# Shaping a nanobody against a DUF1330 protein

An exposed helical leucine gives this site a hydrophobic landmark, next to a strand with backbone available for hydrogen bonding. The target is a DUF1330 domain-containing protein from Alphaproteobacteria.

Target sequence: MAKGYMVVHLNVTDPEQFERYREKVPATIAKYGGRYLVRGGAMETMEGDELPPRTVMLEFDSVEQAKAWYTSPEYQEIIGLRLGASTGQAQIVEGID

Starting nanobody: EVQLVESGGGLVQPGGSLRLSCAASGFTVSKARTAWFRQAPGKEREFVAESRPNLPPLYGASVVGRFTMSRDDSKNTVYLQMNSLRAEDTAVYYCAADLKIGGRYPHRYWGQGTLVTVSS

Backbone model:
């Protein structure tokens, strides 16, 4: 069964608020069986326009499970902390199987 | 050059409705991610709504089902229709847009805000 990946590129604009998000989000991810693969690791632009400087990658058992986490009451209660403290993009991507 | 000007705030009774407008200049709203945020006194800025390409807007949990985000491309204006207002909706409401102007990636630009007070 193909894994599901949440891939996020962010520019943090309010570090204090973002830290409050960072403290709360791991529990929501764990509840839905997700795990961090990348959590703000060092980043180098190899081609094209620079992406926002913070990358997060999460792995879930499936795309459906990644979507279940994203739309969950637990995550939706805190998503506003991230959206208010950062700009950027987020995608759910199907892995290979 | 980039401006976002909110209007339509005011005093309204609980259960009432208001429509906020955000007039944009210096960019085209249909080509940008636009959003609404609000900040009550002494609280963090809270996400309200965000436009998405080819999908309905994303709404904050506290407002979903009551607020509707829309836009009028001919007027380059974004709207927030607020129905079934409650006291906890009292806040300064901000329009925002994510724009890549002179930079490496999109940055968020904010309007000045418009005050909404929900009180009997």
């Amino acid at each position: 069964m193909a894994k599901g990946y949440m891939v996020v590129h962010l520019n943090v604009t309010d570090p204090e608020q973002f830290e409050r998000y960072r403290e709360k989000v791991p529990a929501t991810i764990a509840k839905y069986g997700g795990r961090y693969l990348v959590r703000g690791g060092a980043m180098e632009t190899m081609e094209g326009d620079e992406l926002p400087p913070r990358t997060v990658m999460l792995e879930f058992d499936s795309v459906e499970q990644a979507k279940a986490w994203y739309t969950s009451p637990e995550y939706q209660e805190i998503i506003g902390l991230r959206l208010g403290a950062s700009t950027g993009q987020a995608q759910i991507v199907e892995g290979i199987d | 050059e980039v401006q976002l000007v909110e209007s339509g705030g005011g005093l309204v009774q609980p259960g009432g409705s208001l429509r906020l407008s955000c007039a944009a200049s210096g960019f085209t709203v249909s080509k940008a991610r636009t959003a609404w945020f609000r900040q009550a006194p002494g609280k963090e800025r809270e996400f309200v709504a965000e436009s998405r390409p080819n999908l309905p807007p994303l709404y904050g949990a506290s407002v979903v089902g009551r607020f509707t985000m829309s836009r009028d491309d001919s007027k380059n204006t974004v709207y927030l229709q607020m129905n079934s207002l409650r006291a906890e909706d009292t806040a300064v409401y901000y329009c925002a847009a994510d724009l890549k102007i002179g930079g490496r990636y999109p940055h968020r630009y904010w309007g000045q805000g418009t005050l909404v007070t929900v009180s009997s």

All structures and binding effects here were computed, not measured. Numbering runs sequentially along each chain, and every substitution belongs to the binder.

Initially, binder framework residues F37 and F47 covered that leucine, target L83, while binder E44 formed a salt bridge with target R20. CDR3 reached the target strand at T87 and the loop from E50 to P53.

## 1. K100->P, Y105->R, R108->H

In CDR3, K100 had no lasting contact, Y105 lay against target N11, L51, P52 and P53, and R108 hydrogen-bonded to the target's L83 backbone. Predicted binding trailed far behind that of the starting design. No reliable complex emerged, though trading an aromatic ring for a charge beside nonpolar residues was plausibly costly.

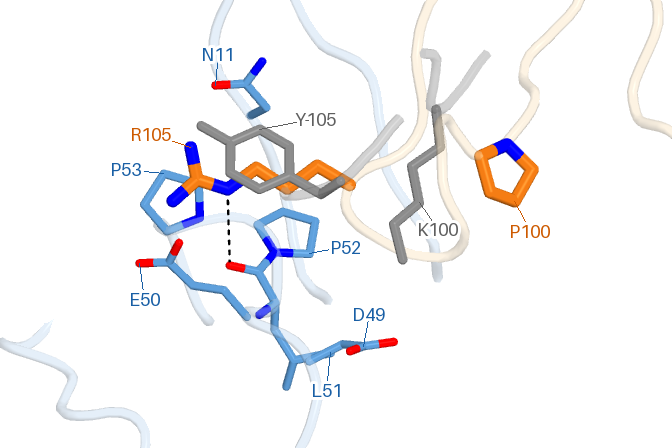
Y105->R and K100->P near target N11 and D49 to P53, with old side chains gray, new ones orange and target residues blue. In every panel, a dashed line is a polar contact in that particular model; a bond that most other predictions lack is treated as absent in the text.

## 2. E50->D, D98->G, P106->L

Binder E50 in CDR2 grazed target L83. In CDR3, D98 rested on target T87 and P106 made a backbone hydrogen bond to it. The predicted effect on affinity was severely detrimental. The binder could not be placed with confidence; glycine may have loosened CDR3, but no substitution was isolated.

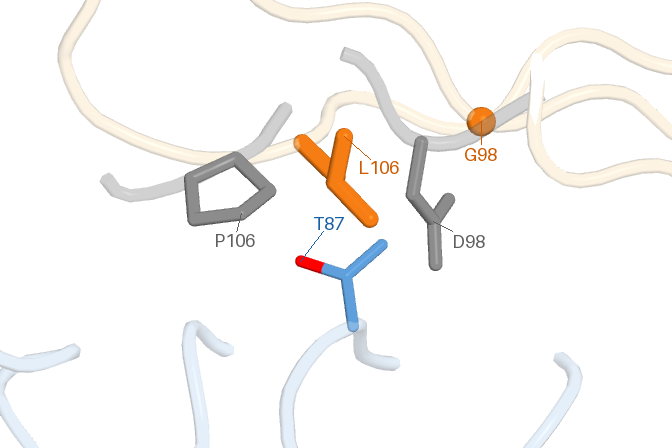
P106->L and D98->G beside target T87.

## 3. R33->N, P106->A, R108->K

R33 in CDR1 hydrogen-bonded to the target's G88 backbone, while P106 and R108 held target T87 and L83. Carrying these substitutions, the binder formed a stronger modelled interaction and became the running best.

N33 made no lasting contact, but A106 rested on target T87 and formed backbone hydrogen bonds with it and N11. K108 bonded to the target backbone at L83 and S86 and lay against G84. Unlike proline, alanine has a backbone NH to donate, which may have helped, although credit belongs to the set.

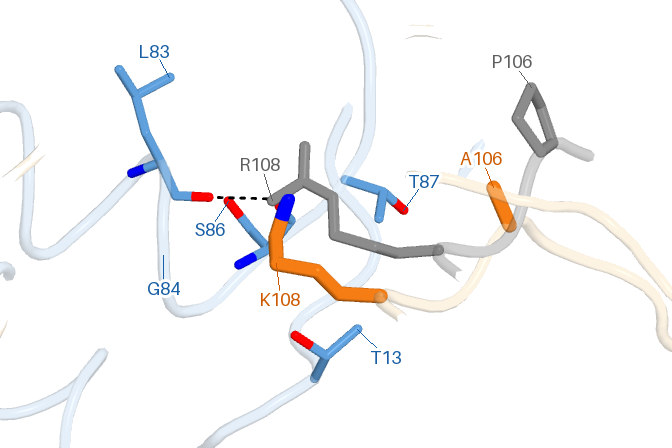
R108->K and P106->A with target T13, L83, G84, S86 and T87.

## 4. A106->R

A106 sat against target T87, its backbone bonded to that residue and N11. The prediction for arginine was impaired binding. R106 kept the same contacts, so they did not explain the loss; perhaps its long, charged side chain was a burden here.

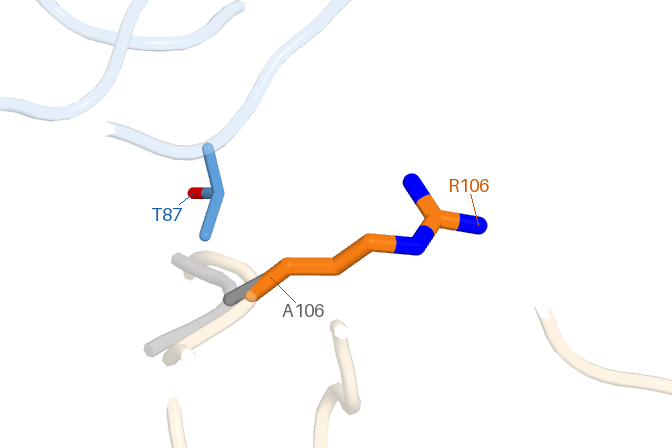
A106->R next to target T87.

## 5. D98->M, Y105->W, A106->E

D98 and A106 both met target T87, while Y105 covered N11 and L51 to P53 and now hydrogen-bonded to target E50. This variant was expected to bind far less tightly than the running best. Its placement was uncertain. All three side chains had grown, possibly crowding CDR3.

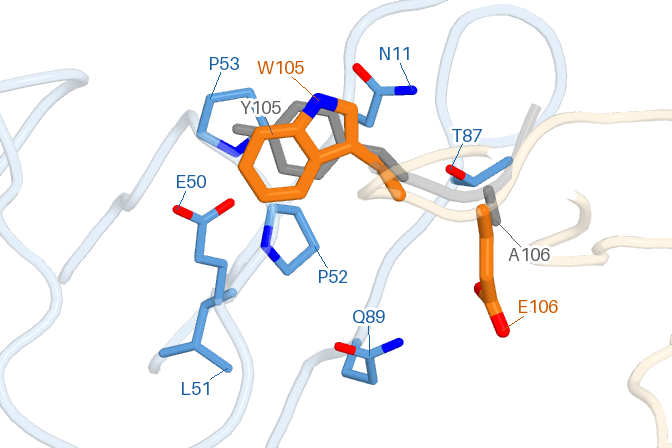
Y105->W and A106->E among target N11, E50 to P53, T87 and Q89.

## 6. Y59->F, D98->G, Y105->F

Y59 in CDR2 brushed target Q76, D98 rested on T87, and Y105 bonded to target E50. These substitutions greatly weakened predicted affinity, leaving no dependable binding geometry. Either lost hydroxyl, or the flexibility of glycine, could have contributed.

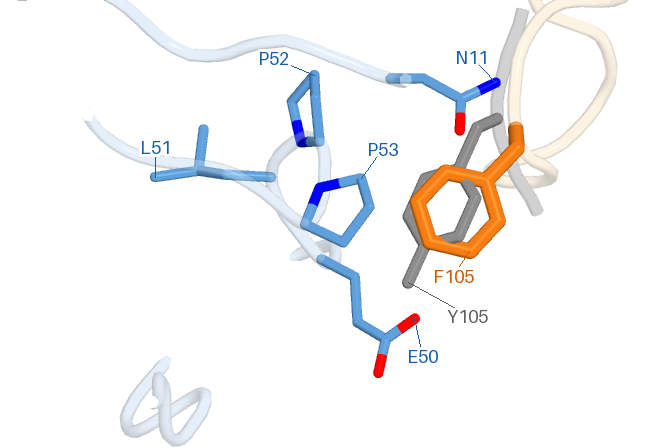
Y105->F, overlaid on the earlier design's pose, with target N11 and E50 to P53.

## 7. H107->Q

H107 in CDR3 only skimmed target N11, T13 and T87. Predicted binding by the glutamine variant surpassed that of the running best, and it was carried forward. Its contacts were equally faint and offered no explanation, though a flexible polar chain may suit these polar neighbours better than a ring.

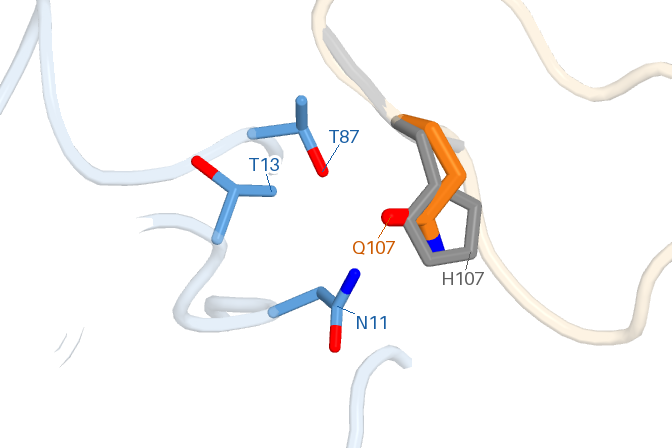
H107->Q near target N11, T13 and T87.

## 8. Q107->Y

Q107 lay just within reach of target N11, T13 and T87. The computed effect of tyrosine on affinity was strongly detrimental. No trustworthy complex was obtained, suggesting that this position had little room for a large aromatic group.

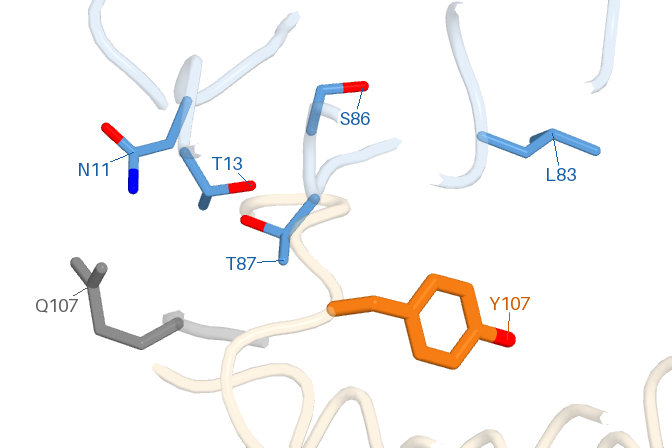
Q107->Y, overlaid on the earlier design's pose, with target N11, T13, L83, S86 and T87.

## 9. D98->S, R104->K, Y105->M

D98 rested on target T87, R104 in CDR3 formed a salt bridge with target E50, and Y105 covered N11, P52 and P53. The variant's modelled interaction was much weaker than that of the running best.

S98 and K104 scarcely reached their partners. M105 met target N11 and E50 to P52, but not P53. Several modest losses may have added up.

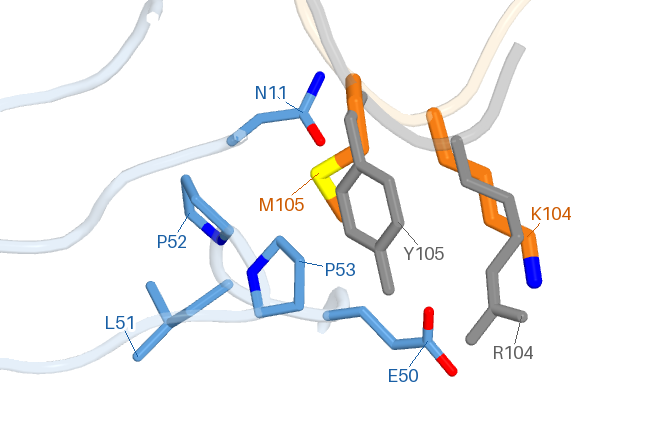
Y105->M and R104->K beside target N11 and E50 to P53.

## 10. Q107->D

Q107 had only glancing contact with target N11, T13 and T87. The model indicated essentially unaltered binding, and glutamine stayed. D107 still brushed T13 and T87, so this position apparently tolerated a shorter polar side chain, even a charged one.

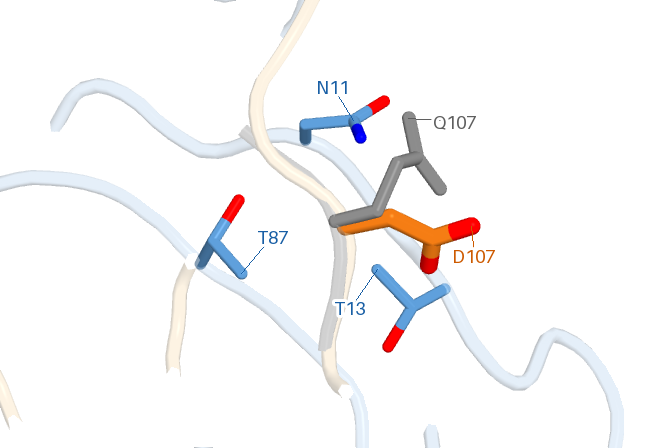
Q107->D near target N11, T13 and T87.

## 11. E50->I, L99->V, R104->P

Binder E50 and CDR3 residue L99 had no persistent contacts, while R104 paired with target E50. This variant was predicted to bind more tightly and became the running best.

I50 settled against target L83, V99 remained out of contact, and P104 lay against target E50 without a salt bridge. Replacing a charge with hydrocarbon beside leucine probably helped, and proline may have stiffened CDR3, but neither was tested alone.

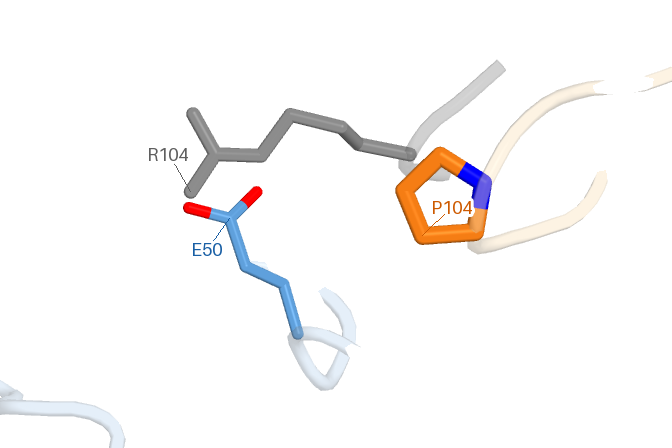
R104->P at target E50, with the old binder overlaid on the new pose.

## 12. L58->Y

L58 in CDR2 lightly touched target Y70, Q76 and I79. Tyrosine sharply weakened predicted affinity. Y58 made firmer contact with I79, which did not account for the decline; its bulk may have disturbed the fit against the helix.

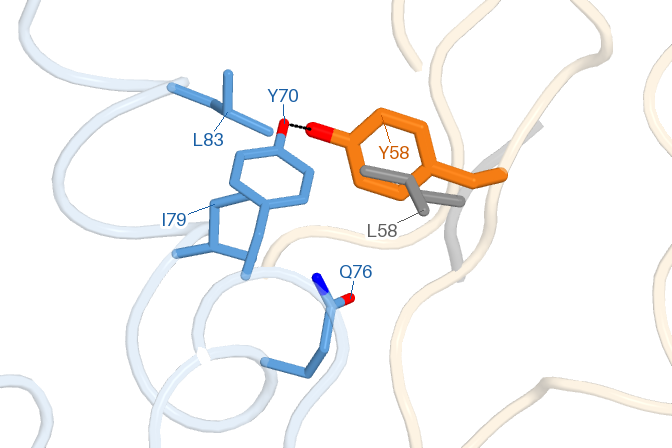
L58->Y facing target Y70, Q76, I79 and L83.

## 13. K108->H

K108 bonded to the target backbone at L83 and S86 and lay against G84 and T87. Predicted binding by the histidine variant fell far below that of the running best.

H108 kept those contacts, rested on S86 and added a hydrogen bond to target T13. However, binder A106 lost its bond to N11 and its packing against T87. The ring may have displaced the neighbouring backbone, and it probably carried less positive charge toward the target's carbonyls.

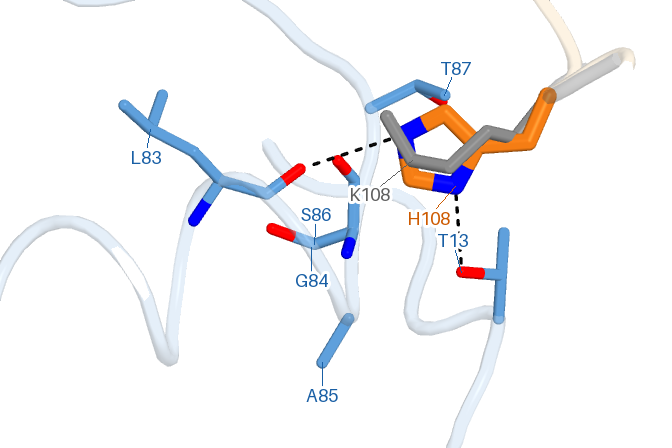
K108->H with target T13 and L83 to T87.

## 14. L58->V, Y105->L, Q107->L

L58 skimmed target Y70, Q76 and I79, Y105 covered N11 and L51 to P53, and Q107 grazed N11 and T87. The expected effect on affinity was very detrimental. With no credible placement, the loss of the tyrosine ring was only one possible cause.

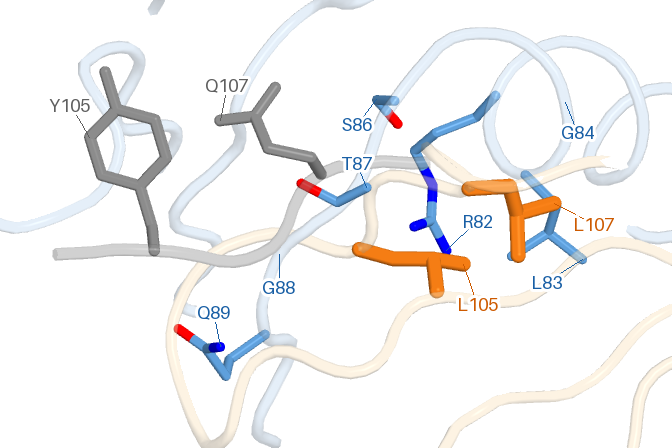
Y105->L and Q107->L, overlaid on the earlier design's pose, with target R82 to G84 and S86 to Q89.

## 15. L58->M, Y59->V, D98->Y

L58 brushed target Y70, Q76 and I79, Y59 had no stable contact, and D98 rested on T87. The modelled interaction was far weaker than that of the running best, and its geometry was unresolved. Every variant replacing D98 had fared badly in the predictions, hinting that aspartate supported CDR3, though it was never changed alone.

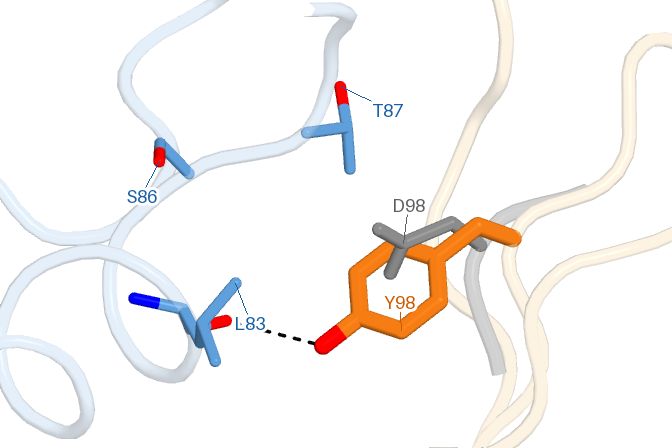
D98->Y near target L83, S86 and T87.

## 16. P104->T, Y105->L, Q107->H

P104 lay against target E50, Y105 spanned N11 and L51 to P53, and Q107 skimmed N11 and T87. The prediction was impaired binding.

T104 met target D49 and hydrogen-bonded to the E50 backbone, but L105 retained only P52, and H107 just reached T87. Reduced coverage of the target loop probably contributed, as may the return of histidine.

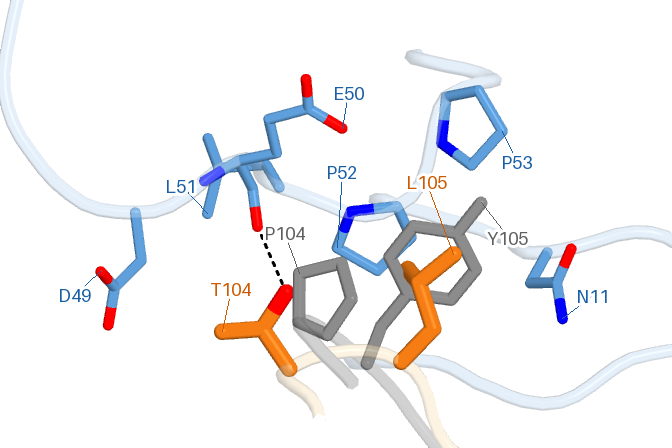
Y105->L and P104->T beside target N11 and D49 to P53.

## What the predictions favored

The best design was variant 11, carrying R33->N, E50->I, L99->V, R104->P, P106->A, H107->Q and R108->K. Its interface was modelled confidently, and its predicted binding far exceeded that of the start.

Final nanobody: EVQLVESGGGLVQPGGSLRLSCAASGFTVSKANTAWFRQAPGKEREFVAISRPNLPPLYGASVVGRFTMSRDDSKNTVYLQMNSLRAEDTAVYYCAADVKIGGPYAQKYWGQGTLVTVSS

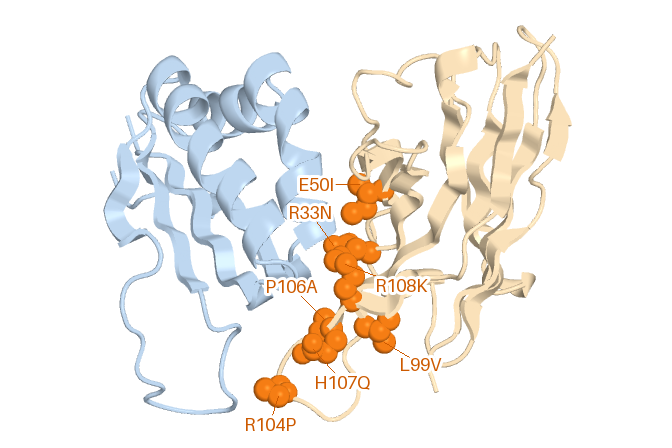
The whole final complex, with the target pale blue, the binder pale orange and side chains that differ from the start as orange spheres.

The predictions favored hydrophobic cover for target G80, L83 and G84, supplied by binder F37, F47 and I50. Nearby, binder E44 and R45 formed salt bridges with target R20 and D14, although no framework position was varied.

Along the target strand, they favored a small residue at binder 106, with its backbone free to bond to N11 and T87, and lysine at 108 to reach the L83 and S86 backbone. Position 107 suited a nonaromatic polar residue, glutamine or aspartate. Binder Y105 against the proline-rich target loop and D98 against T87 appeared worth keeping, though the evidence came only from combined substitutions. A salt bridge to target E50 appeared dispensable.

The substitutions to avoid were tyrosine at 58 or 107, arginine at 106 and histidine at 108, each of which lowered predicted binding on its own.